Q: A proline in a loop beside a stretch of strands marks this site on the protease inhibitor Inh from Wenxinia saemankumensis. The binder is a helical minibinder of 94 residues.

Target: MIVPPEPVELEAGLPFMGSWDCDGMARMTFRPDGYDQGGVVLTYAQLEEIVPGRMWGIVMTDGYVVTVEADGSDWLTWHSPQSGDTFRCRRIEEG

Starting binder: NLKKVIEIFKKILKVVIERIKENLSEEKKKIAEKMLKLVDEITVENLEKSEEILEELAEDVEELEEELSEKERKQLIFNIRVLLLAVKVEKASQ

In silico complex, binder last:
């Protein structure tokens, strides 16, 4: 029997936290306790900082990987190294 | 953690190269096979060599370029860039 990794919680202050509108796709939302990709909710297994303060690799508990690169407070480049999809995302303000 | 970044993205890069290789001409398949051998040599124990390997891999993508879709080319370059940035950051910290 394969034991899935235990979910981890991420820091709320990370630059990629919040909601993002990506290139006409459904919205992407990073919360401390999980990631919502267009209505599909995943939990985090691992966070790796690739470039300090700017780029991260995020591994989900099901093995899915997302790379995010912050560009100021309002823009995020979202990339799946497994599928090759890349989106430029704009932060959606709460309101 | 650099070791984990390298471990994760090496595996993904190999899968990507293998998938792309299947649709290449025989001439270009030889380049992809060289790239797979180079990826196996990337290691945290030799960052200088790993940086040189990653720079060579980026050049090898240019040799494949005529037979790659734009998406395939971007995927290869991005995966190589992630590893190269990780290696460079770790070198600077030493």

How do they meet?

A: The binder's first helix lies against target Glu48, Ile50, Val65 and that proline, Pro81, while its fourth reaches from Pro52 and Met55 across Thr67 and His79 to Asp85. Every structure and binding effect here is a computed estimate, and none is measured.

Q: Each round mutates the best design so far. Would E22K strengthen its grip?

A: No, the predicted grip weakens. Binder Glu22, on the first helix, has no lasting target contact, and the lysine variant finds no reliable placement. The contacts leave this charge reversal unexplained.

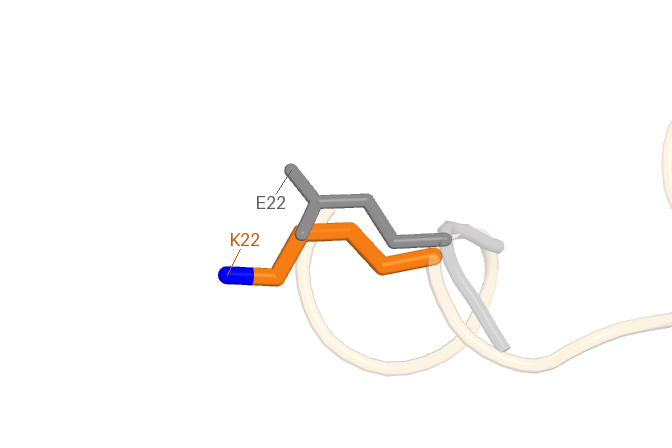
E22K overlaid on the earlier pose, with old side chains gray, new ones orange and target residues blue, though none is near enough to draw here. Each close-up shows one of several predicted models, with close polar atoms joined by dashes; the text follows the consensus of the predictions, so the two can differ.

Q: What is the expected effect of F78L?

A: It probably diminishes predicted binding. Binder Phe78, on the fourth helix, rests against target Thr67 and His79, whereas with leucine the docking is uncertain. A flat ring may cover that surface better.

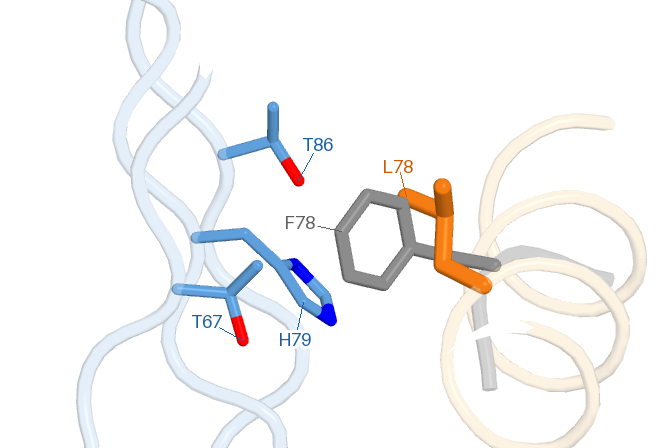
F78L beside target Thr67, His79 and Thr86.

Q: Could R19L cost the binder some grip?

A: Yes, the modelled grip loosens. Binder Arg19, on the first helix, only grazes target Gln82, yet the leucine variant has no dependable pose. This loop edge may favor a long, polar side chain.

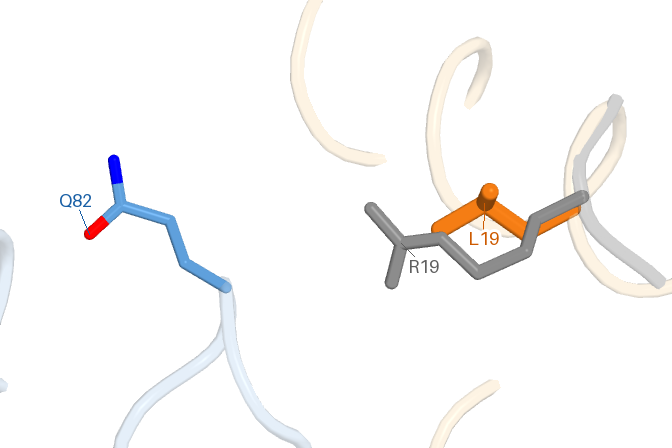
R19L overlaid on the earlier pose, near target Gln82.

Q: Would Q75A tighten the hold?

A: Yes, predicted binding improves greatly, and Ala75 is carried forward. Binder Gln75, on the fourth helix, hydrogen-bonds to the backbone of target Pro81 and leans on Gly84. Alanine just brushes Pro81, Ser83 and Gly84, and binder Lys71 stops packing against Gly84. Since contacts are lost, the likely benefit is room for the helix to settle against the loop.

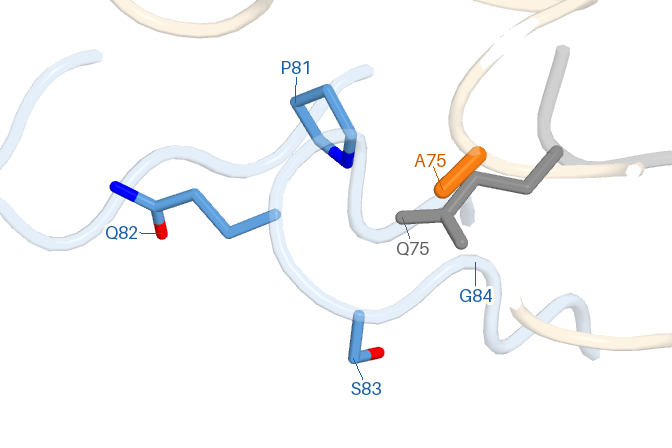
Q75A beside target Pro81, Gln82, Ser83 and Gly84.

Q: What should N1S do?

A: It is expected to enhance binding, and it stays. Binder Asn1, at the chain's tip, makes a backbone hydrogen bond to target Glu48. Serine holds no steady contact, but binder Leu2 now rests on target Ile50, perhaps a favorable trade.

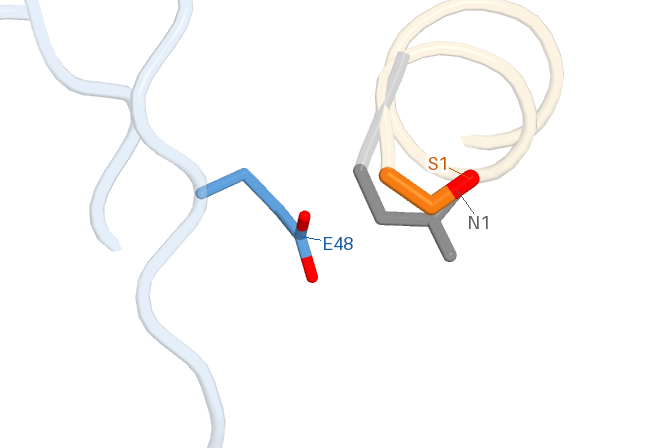
N1S near target Glu48.

Q: Could F9Y loosen the grip?

A: Yes, the prediction is much weaker. Binder Phe9, on the first helix, nestles against target Ile50 and Pro81, and with tyrosine no convincing complex forms. The added hydroxyl plausibly finds neither space nor a partner among these nonpolar side chains.

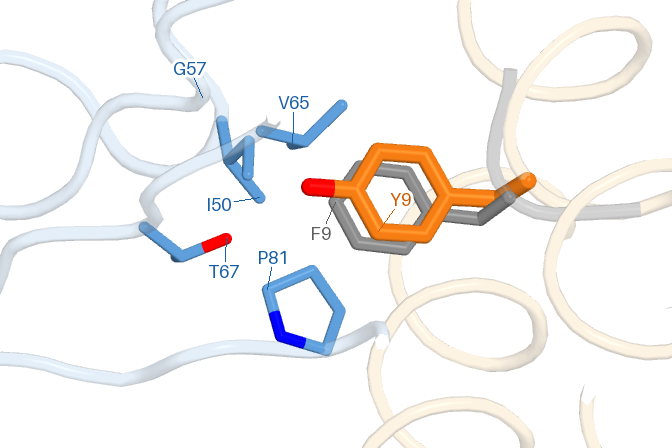
F9Y overlaid on the earlier pose, among target Ile50, Val65, Thr67 and Pro81.

Q: Would A75L strengthen binding?

A: No, modelled binding falls sharply. Binder Ala75 skims target Pro81, Ser83 and Gly84, while leucine leaves the placement unresolved. Polar glutamine and nonpolar leucine both trail alanine, which suggests that size is what matters.

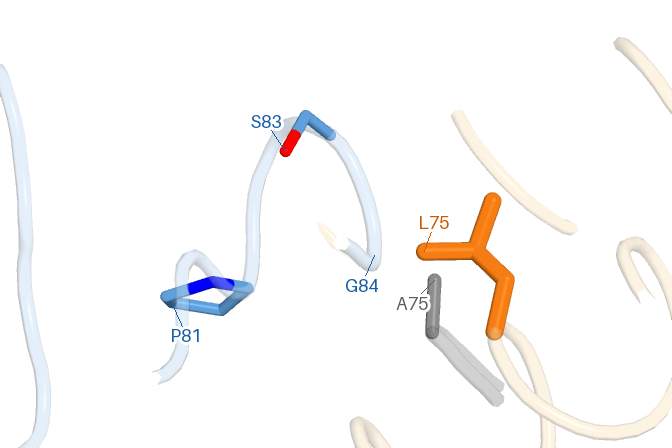
A75L beside target Pro81, Ser83 and Gly84.

Q: What is expected from V16I?

A: A large loss of predicted binding. Binder Val16, on the first helix, lightly touches target Pro81 and Gln82, and the isoleucine variant does not dock reliably. Even one more carbon may crowd the loop.

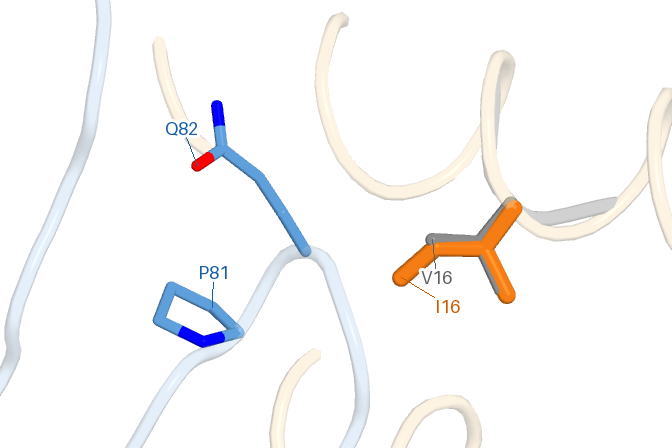
V16I overlaid on the earlier pose, near target Pro81 and Gln82.

Q: Could I8Q+V16Y cost some grip?

A: Yes, a great deal, by prediction. On the first helix, binder Ile8 lies against target Val59, and Val16 borders Pro81 and Gln82. The variant has no trustworthy pose. Added polarity at 8 or bulk at 16 could be responsible, and this round cannot separate them.

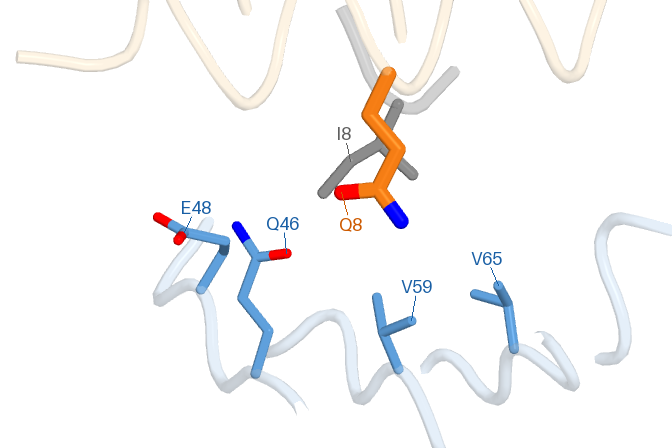
I8Q from the double mutant, overlaid on the earlier pose near target Gln46, Glu48, Val59 and Val65.

Q: Would V89E improve the hold?

A: Yes, the computed hold strengthens, and Glu89 is kept. Binder Val89, late in the fourth helix, starts out against target Pro52, but by now has no steady contact. Neither does glutamate, and binder Leu2 loses its packing on target Ile50. Glutamate generally suits an exposed helix better than valine, but the contacts do not explain the gain.

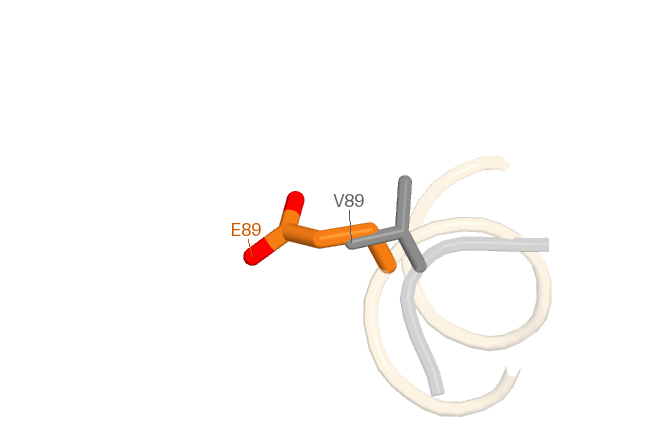
V89E, with no target residue close enough to draw.

Q: What is the expected effect of F9R+R81K?

A: Binding is expected to drop steeply. Binder Phe9 sits on target Ile50 and Pro81, and binder Arg81, on the fourth helix, grazes target His79. The variant has no settled pose. A charge on that nonpolar patch is a plausible cause, though neither mutation is tested alone.

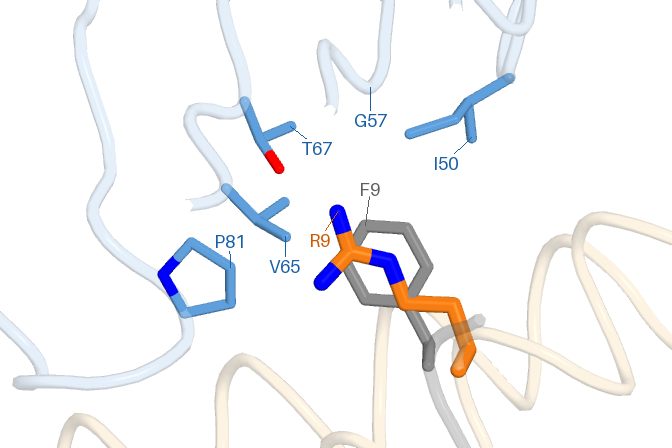
F9R from the double mutant, overlaid on the earlier pose among target Ile50, Val65, Thr67 and Pro81.

Q: Could V5A+I20A weaken the grip?

A: Yes, the modelled grip is far looser, and the placement becomes uncertain. Binder Val5 presses on target Glu48 and Ile50, while Ile20, further along the first helix, makes no regular target contact. Trimming them might remove interface packing, support within the binder, or both.

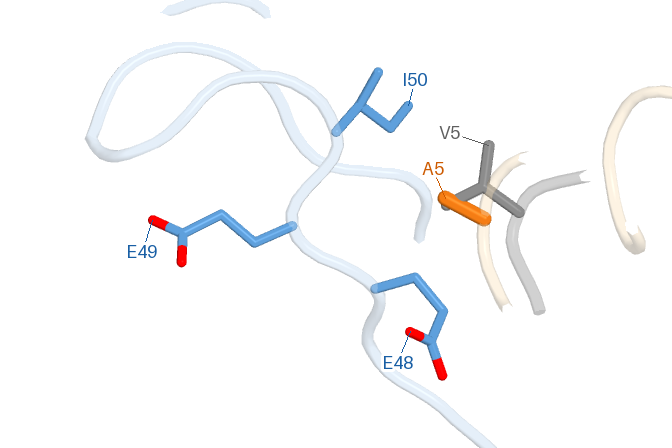
V5A from the double mutant, beside target Glu48, Glu49 and Ile50.

Q: Would I8Q alone strengthen binding?

A: No, predicted binding is much weaker. Binder Ile8 covers target Val59, and glutamine yields no dependable complex, presumably because an amide is a poor partner for valine. This mutation could account for the loss with I8Q+V16Y, leaving tyrosine's own effect unknown.

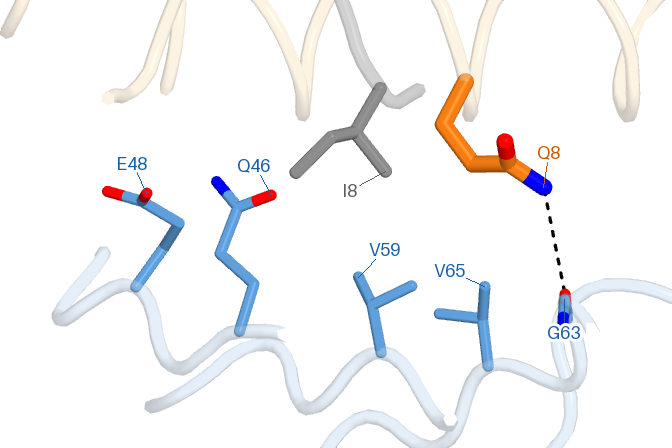
I8Q near target Gln46, Glu48, Val59 and Val65.

Q: What should I12V do?

A: It is expected to leave binding about level, so Ile12 stays. This first-helix residue contacts target Val65, Pro81 and Gln82, and the shorter valine keeps only the loop contacts. Packing on target Glu48 also passes from binder Val5 to Ile8. Reaching Val65 from here seems dispensable.

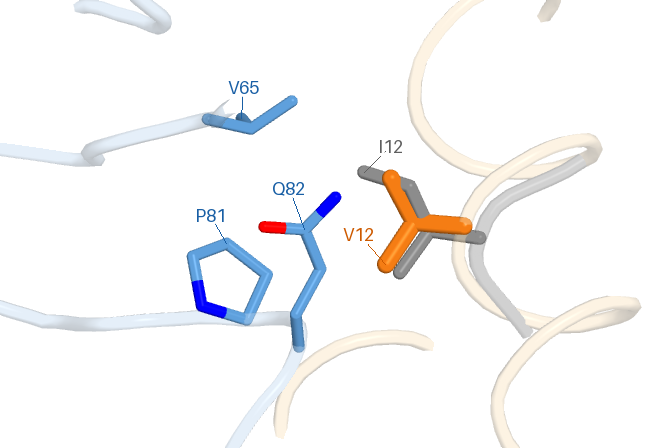
I12V beside target Val65, Pro81 and Gln82.

Q: Could L2Q+L13F cost the binder some grip?

A: No, the predicted grip tightens, and both are retained. Binder Leu2 only skims target Glu49 and Ile50, whereas glutamine hydrogen-bonds to the Ile50 backbone. Position 13, on the first helix, has no steady target contact with either side chain. Binder Leu85 gains packing on target Val51 and Met55, while a backbone hydrogen bond from binder Ser1 to target Glu48, present going into this round, disappears. Glutamine's new bond may help, but neither mutation can take sole credit.

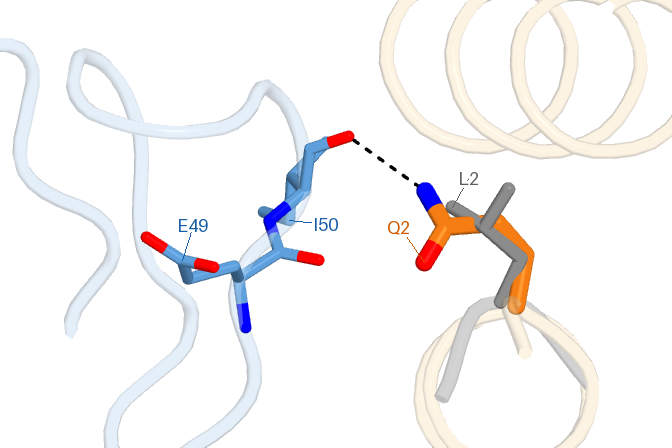
L2Q from the double mutant, beside target Glu49 and Ile50.

Q: Would L85R strengthen the grip?

A: No, the computed grip weakens greatly. Binder Leu85, on the fourth helix, rests on target Val51 and Met55, and the arginine variant lacks a reliable pose. Those greasy side chains likely accommodate a charge poorly.

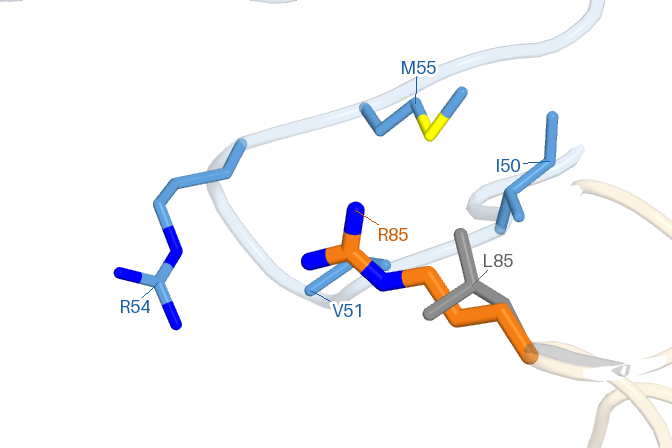
L85R overlaid on the earlier pose, near target Ile50, Val51, Arg54 and Met55.

Q: Which design comes out best?

A: The one carrying N1S+L2Q+L13F+Q75A+V89E. It has a confidently modelled interface and is predicted to bind far better than the start.

Final binder: SQKKVIEIFKKIFKVVIERIKENLSEEKKKIAEKMLKLVDEITVENLEKSEEILEELAEDVEELEEELSEKERKALIFNIRVLLLAVKEEKASQ

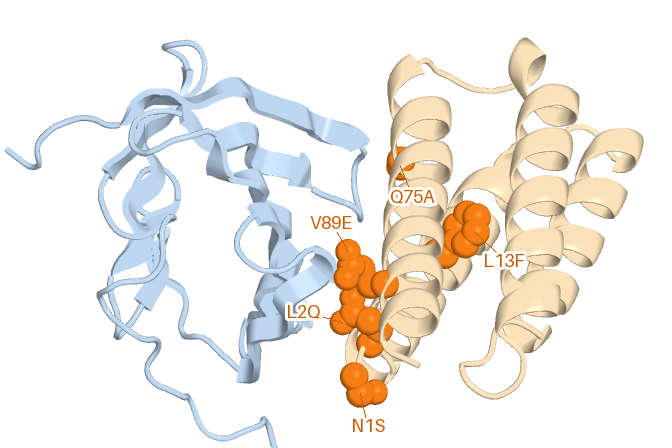
The final complex, with the target pale blue, the binder pale orange and side chains that differ from the start as orange spheres.

Q: What does this target want from a binder?

A: The predictions favor a nonpolar core: binder Phe9 on target Ile50 and Pro81, Ile8 on Val59, Val5 and Val82 on Ile50, Leu85 on Val51 and Met55, and probably an aromatic ring at 78 over Thr67 and His79. Facing the target's Pro81 loop, they favor alanine at binder position 75, valine at 16, and isoleucine or valine at 12.

Polar contacts surround that core in the final model. Binder Gln2, Arg19 and Asn79 hydrogen-bond to the backbones of target Ile50, Gln82 and Pro81, respectively, while binder Lys71 and Arg81 form salt bridges with target Asp85 and Glu69. Most of these are not tested individually. The predictions also favor serine at binder position 1 and glutamate at 22 and 89, for less clear reasons.

They disfavor polar or charged groups at binder positions 8, 9 and 85, leucine at 19, and extra bulk at 16 and 75, where a light touch on the loop does not appear to mean spare room.